Substitution analysis of a minibinder against a DUF427 domain-containing protein

The target was a DUF427 domain-containing protein from Hyphomicrobiales, possibly represented by a single domain. Its site spanned strands and loops, and mixed aromatic side chains with charged and polar groups.

Target sequence: MFQEIINPDNSEHKASISSLDKTVTVASDGIELARSDNAIIVSEQSSRGAYPPVIYIPLDDVSSRLTPVEDKTTYCPLKGDASYFTFNGREVAWSYDRPLEGSQILKNYTAFYADRATITEG

Starting minibinder, 69 residues: MLSEAEIRAILQDLGGPPGYDENNPNKSARQNLAAMAFPVENYSDEDLARIWDAFKRLQAEIRERRRRQ

Predicted starting complex, target first:
Amino acid sequence: MFQEIINPDNSEHKASISSLDKTVTVASDGIELARSDNAIIVSEQSSRGAYPPVIYIPLDDVSSRLTPVEDKTTYCPLKGDASYFTFNGREVAWSYDRPLEGSQILKNYTAFYADRATITEG
Amino acid sequence: MLSEAEIRAILQDLGGPPGYDENNPNKSARQNLAAMAFPVENYSDEDLARIWDAFKRLQAEIRERRRRQ
């Protein structure tokens, strides 16, 4: 699967989305936080250049050990509204639970901070 | 020194990982923008502070708009 999403207000701001043909496992403090065969890779860029690629995992494949953060929402003009999750009192992940109309492929996909959890492709 | 129009243009496509923390007094504007993979090495501390302040105002405005709906 391959798809492109584009910022409706700036066509230089866009992302390529593709399926990851590997099992992805995410762990922190020796605890598995996610495991999925349905991960995607999001390769975002802007007029200033490319961002590091990010692995996103369907929320249904993310552990219930994560705690949603109440009242924290951030906005991206390409991806939409994100919410956040903690594990052991530290934010480790974000999810686009209300993506923009053009970015609905991201709905309920969750990403982990690479410096706060160990992400392994299998 | 960036113009107001240049700052608005930056905000229109400011994306990346949302690893910033608006409420951490120990994080500078440079640190917060770097957490979003913004190319901070190309900008002065003064301009980064202006970008960051404008970004925070945008986030606050969006949150307020969401609450009214």

The starting binder met the target loops around Asn10 and Arg48 with helix 1, the strand bearing target Tyr75 with helix 3, and target Tyr51, Tyr84 and Trp94 with its own loops. Each mutant was built on the best design so far, termed the template, and compared with it. All structures were predicted, and every effect was computed from them rather than measured. Substitutions were made only in the binder.

1. Tyrosine 20, a loop residue resting against target Thr74, was changed to phenylalanine. In the prediction, this substitution appeared favorable to binding, and the mutant became the template. Phe20 kept the contact with Thr74, suggesting that the ring did the useful work and that the hydroxyl was dispensable.

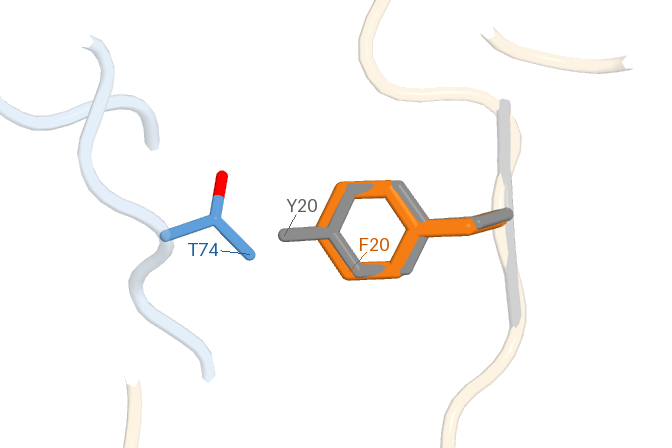
Tyrosine 20 (gray) to phenylalanine (orange), with target Thr74 (blue). These views use one predicted model apiece and draw its polar contacts as dashes; the text goes by what most predictions agree on, which may be fewer bonds.

2. Aspartate 13 was changed to asparagine, and arginine 66 to glutamine. In helix 1, Asp13 had formed a salt bridge with target Arg48, hydrogen-bonded to Asn10 and Ser47, and touched His13 and Ser46. In helix 3, Arg66 had paired with target Asp81 while lying near the like-charged Arg98. Predicted binding was far worse than that of the template, which was retained. The mutant could not be placed reliably on the target. Loss of charge pairing was a plausible cause, although the effects of the two substitutions could not be separated.

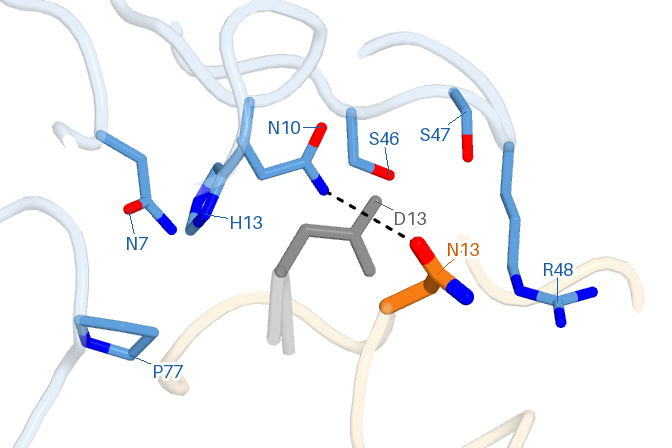
Aspartate 13 to asparagine, with target residues including Asn10, His13, Ser47 and Arg48.

3. Asparagine 32, in helix 2 and without a persistent target contact, was changed to glutamine. The substitution was predicted to be strongly detrimental to binding and was discarded. Gln32 also stayed off the target, but the backbone hydrogen bonds from binder Gly15 and Gly16 to target Tyr51 and Glu44 disappeared. The longer side chain may have disturbed that loop indirectly.

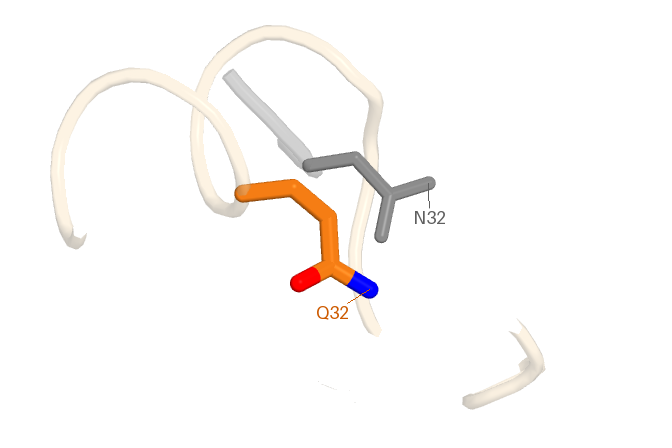
Asparagine 32 to glutamine, with no target residue near enough to be drawn.

4. Leucine 14, a loop residue grazing target His13, Arg48, Tyr51 and Pro77, was changed to phenylalanine. When modelled in the template, the substitution seemed highly unfavorable to binding, and it was not kept. No dependable bound arrangement emerged. A rigid, bulky ring may have been hard to accommodate between binder Asp13 and Gly15, both of which were hydrogen-bonded to the target.

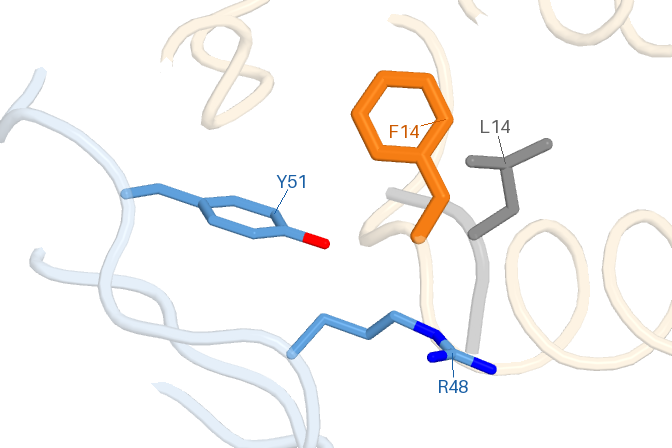
Leucine 14 to phenylalanine, with target Arg48 and Tyr51.

5. Proline 39, which lay in a loop against target Arg48, was changed to aspartate. Computed binding was much poorer than that of the template, so proline stayed. Although a carboxylate could in principle pair with arginine, the position of the binder on the target became uncertain. Proline restricts the backbone and may have held this loop in a suitable shape.

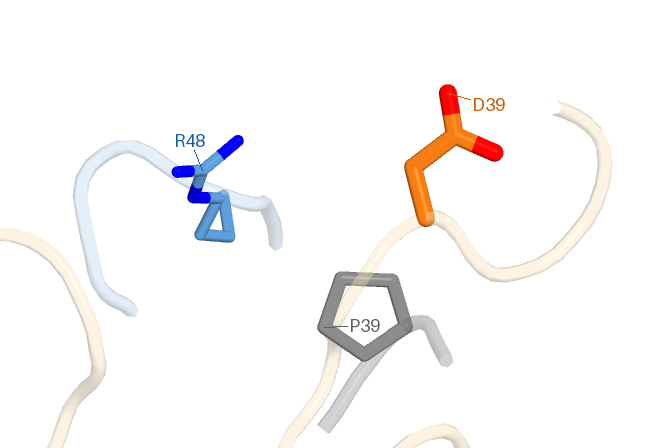
Proline 39 to aspartate, with target Arg48.

6. Leucine 14 was changed to methionine, and leucine 58 to tryptophan. Leu14 had lightly contacted target His13, Arg48, Tyr51 and Pro77, whereas Leu58, in helix 3, had no lasting contact. The pair was predicted to be beneficial for binding, and both entered the template. Trp58 lay against target Tyr75 and Pro77, while Met14 kept the light contacts of leucine and also brushed target Cys76. The large indole probably added nonpolar contact, and flexible methionine may have fitted where phenylalanine had not, but this mutant did not distinguish their contributions.

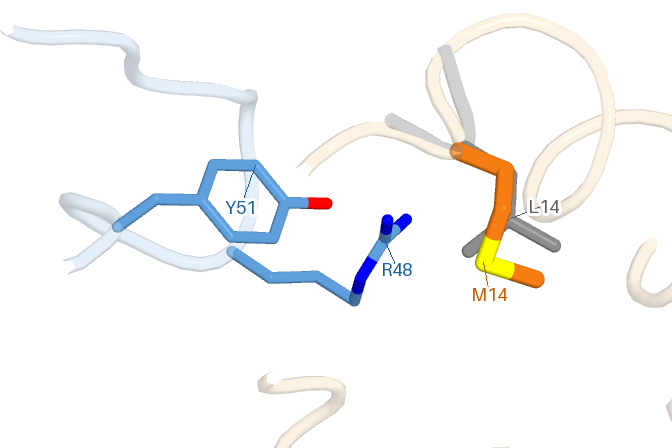
Leucine 14 to methionine, with target Arg48 and Tyr51.

7. Serine 28, a loop residue that did not consistently reach the target, was changed to threonine. The substitution appeared inconsequential for predicted binding, and the template was unchanged. Thr28 likewise formed no stable contact, so its extra methyl group presumably had little bearing on the interface.

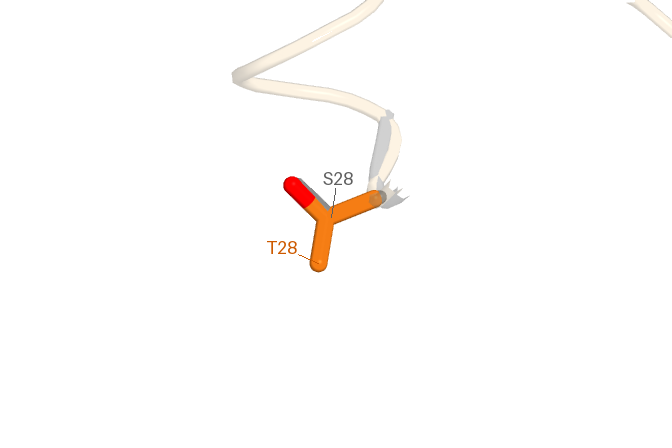
Serine 28 to threonine, with no target residue within drawing range.

8. Alanine 37, set in a loop against target Tyr51 and Pro52, was changed to glycine. Modelled binding was far weaker than that of the template, and alanine was retained. Gly37 only skimmed those residues, and binder Asp13 lost its hydrogen bond to the backbone of target Ser47. Removing the methyl group probably cost a close nonpolar fit and loosened the loop.

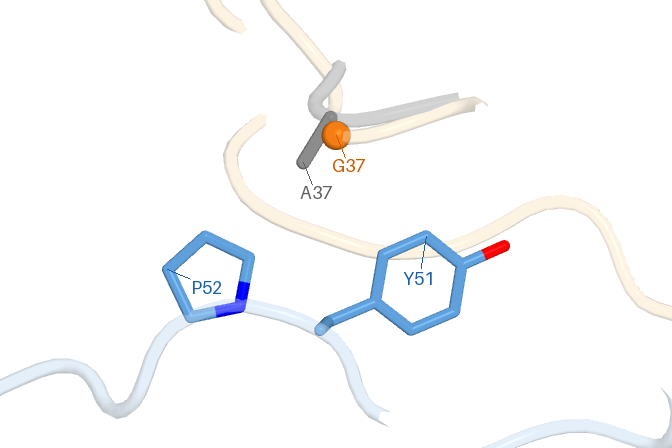
Alanine 37 to glycine, with target Tyr51 and Pro52.

9. Phenylalanine 20, the loop residue contacting target Thr74, was changed to isoleucine. This was predicted to be detrimental to binding and was not adopted. Ile20 made a backbone hydrogen bond to target Lys72 in place of the Thr74 contact, and binder Gly19 lost its backbone hydrogen bond to target Arg116. As tyrosine and phenylalanine had both rested on Thr74, a flat ring seemed to suit that surface better than a branched aliphatic group.

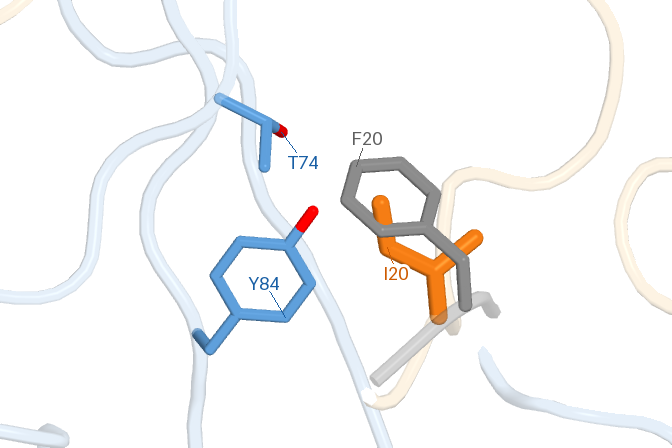
Phenylalanine 20 to isoleucine, with target Thr74 and Tyr84.

10. Glycine 15, a loop residue with a backbone hydrogen bond to target Tyr51, was changed to lysine. Placed in the template, lysine seemed very unfavorable to computed binding and was rejected. Lys15 lay along target Glu44 and Tyr51, but binder Pro18 lost its contacts with target Tyr84 and its backbone hydrogen bond to Tyr113. Making room for a long side chain probably displaced the neighboring stretch of loop.

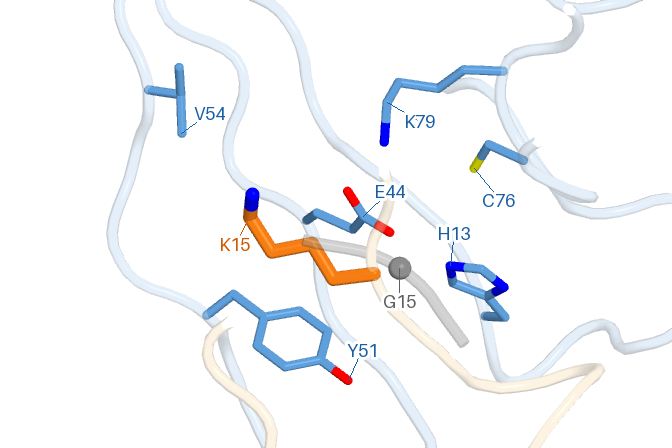
Glycine 15 to lysine, with target residues including Glu44, Tyr51 and Lys79.

11. Arginine 63, which hydrogen-bonded from helix 3 to the backbone of target Thr73, was changed to tyrosine. Binding was expected to be much worse than that of the template, which kept arginine. Tyr63 leaned on target Asp71 and Thr73 without that hydrogen bond, and the backbone bonds from binder Pro18 and Gly19 to target Tyr84 and Arg116 were lost. Contact through the ring apparently could not compensate for these polar interactions.

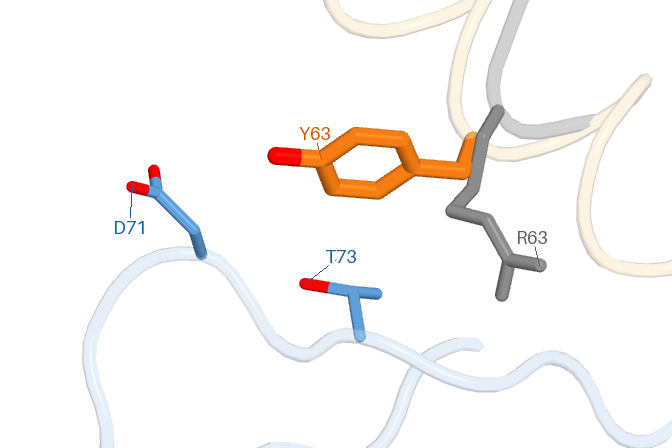
Arginine 63 to tyrosine, with target Asp71 and Thr73.

12. Aspartate 45, a helix 3 residue with no sustained target contact, was changed to glutamate. Applied to this binder, the substitution was predicted to benefit binding, and it was carried forward. Glu45 also remained off the interface. Elsewhere, binder Gln12 gained a hydrogen bond to target Asn7, and binder Asp13 lost one to the backbone of target Ser47. The greater helix propensity of glutamate may have helped, but the contacts did not clearly explain the gain.

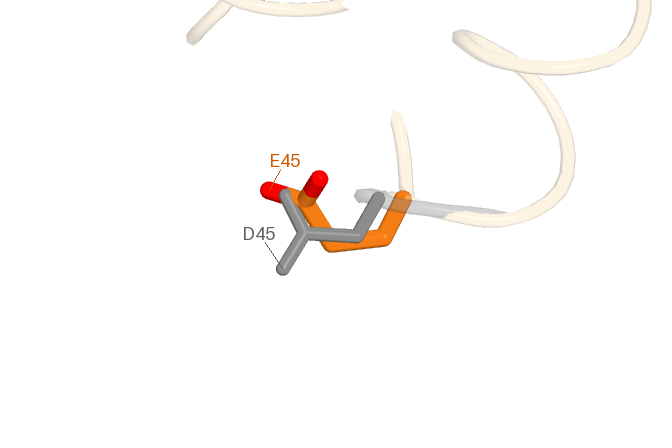
Aspartate 45 to glutamate, with no target residue close enough to appear.

13. Leucine 11, in helix 1 and in marginal contact with target Pro77, was changed to phenylalanine. In the model, this appeared markedly unfavorable to binding, and the template stood. Phe11 had no regular target contact, binder Gln12 lost its hydrogen bonds to target Asn7, and binder Ile10 parted from target Arg48. The larger ring may have shifted helix 1, at a cost that new contacts elsewhere did not offset.

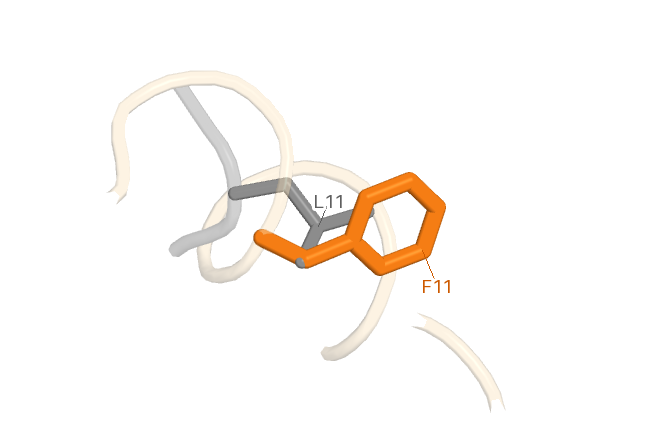
Leucine 11 to phenylalanine, with no target residue near enough to be shown.

14. Phenylalanine 38, a loop residue that only brushed target Arg48 in the template, was changed to glutamate. Predicted binding fell far below that of the template, and the mutant was set aside. Glu38 nevertheless formed a salt bridge with Arg48 and both touched and hydrogen-bonded to target Tyr51. Meanwhile, binder Gln12 lost hydrogen bonds to target Asn7 and Asn10, as did binder Pro18 to target Tyr84. These losses, perhaps with the cost of desolvating a carboxylate, may have outweighed the new ion pair.

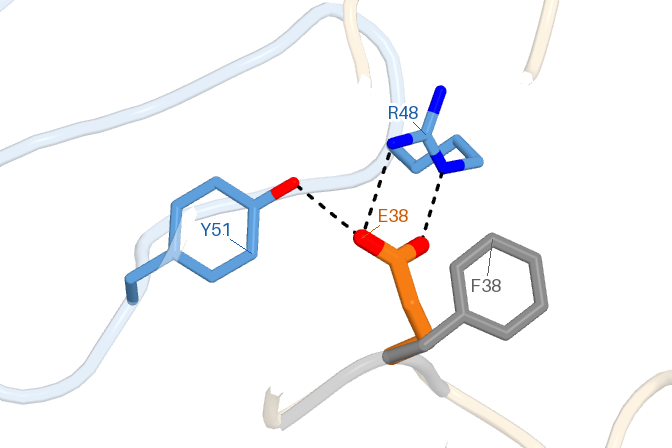
Phenylalanine 38 to glutamate, with target Arg48 and Tyr51.

15. Tryptophan 58, which reached from helix 3 to target Tyr75 and Pro77, was changed to glutamine. The substitution was computed to be detrimental to binding, so tryptophan remained. Gln58, like the original leucine, made no lasting contact with the target. This supported a contribution from the indole in mutant 6, although the effect of Met14 alone remained unknown.

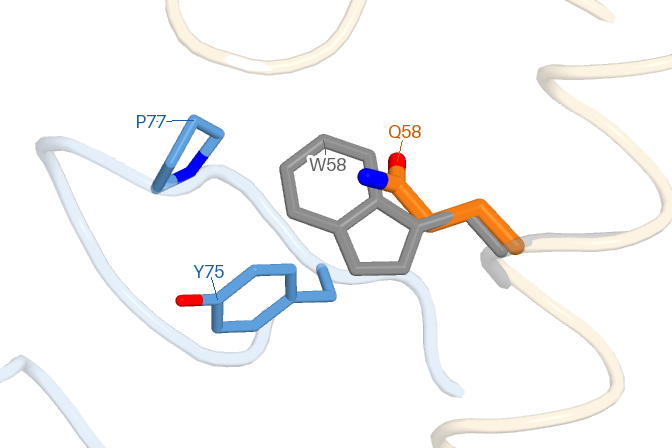
Tryptophan 58 to glutamine, with target Tyr75 and Pro77.

16. Glutamine 12 was changed to arginine, and asparagine 26 to aspartate. Gln12, in helix 1, had made backbone hydrogen bonds to target Asn7, Asn10 and His13 and a side-chain bond to Asn7, while the loop residue Asn26 had no consistent target partner. Together, the substitutions seemed unfavorable to modelled binding, and neither was kept. Arg12 retained only the backbone bond to Asn7, and Asp26 stayed off the target. The thinner hydrogen-bond network offered a possible reason, but neither substitution was examined alone.

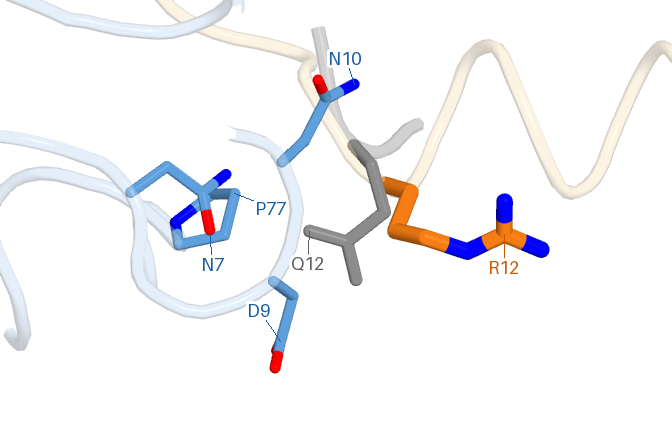
Glutamine 12 to arginine, with target Asn7, Asp9, Asn10 and Pro77.

The best design overall was mutant 12, which combined tyrosine 20 to phenylalanine, leucine 14 to methionine, leucine 58 to tryptophan and aspartate 45 to glutamate. It was predicted to bind far better than the starting design, and its interface was modelled with confidence.

Final sequence: MLSEAEIRAILQDMGGPPGFDENNPNKSARQNLAAMAFPVENYSEEDLARIWDAFKRWQAEIRERRRRQ

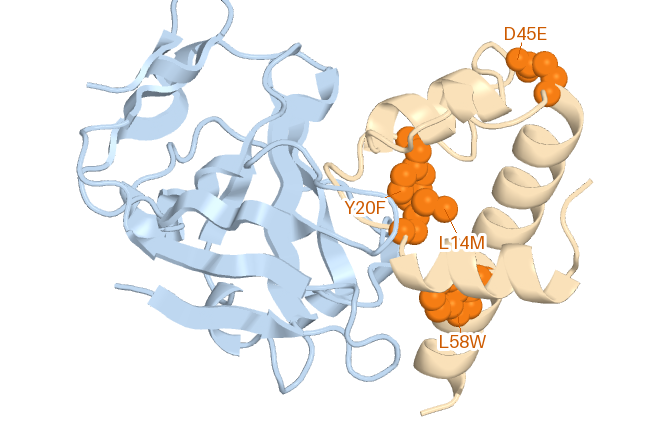
The final complex, with the target in pale blue, the binder in pale orange and the side chains that differed from the start as orange spheres.

Taken together, the predictions favored a binder that met the target's polar loops with an amide at position 12 and a carboxylate at 13, hydrogen-bonded to target Asn7, Asn10 and Ser47 and paired with Arg48, although neither position was varied alone. In the adjoining binder loop, they favored methionine or leucine at 14, glycine at 15 and phenylalanine at 20 against target Thr74, with the unvaried Pro18 resting on target Tyr84 and Trp94. Alanine at 37 and proline at 39 suited the region around target Arg48 and Pro52. Along helix 3, the preferred design covered target Tyr75 with Trp58, Gln59 and Ile62, directed Arg63 and Arg66 to target Thr73 and Asp81, and carried glutamate at 45, off the interface.

The predictions disfavored phenylalanine at binder positions 11 and 14, lysine at 15, glycine at 37, tyrosine at 63 and removal of the ring at 20 or 58. They also argued against acidic residues at 38 or 39, despite the nearby target arginine, and against lengthening Asn32, despite its lack of target contact. In general, they favored adding contact only where the binder's existing backbone hydrogen bonds to the target were preserved.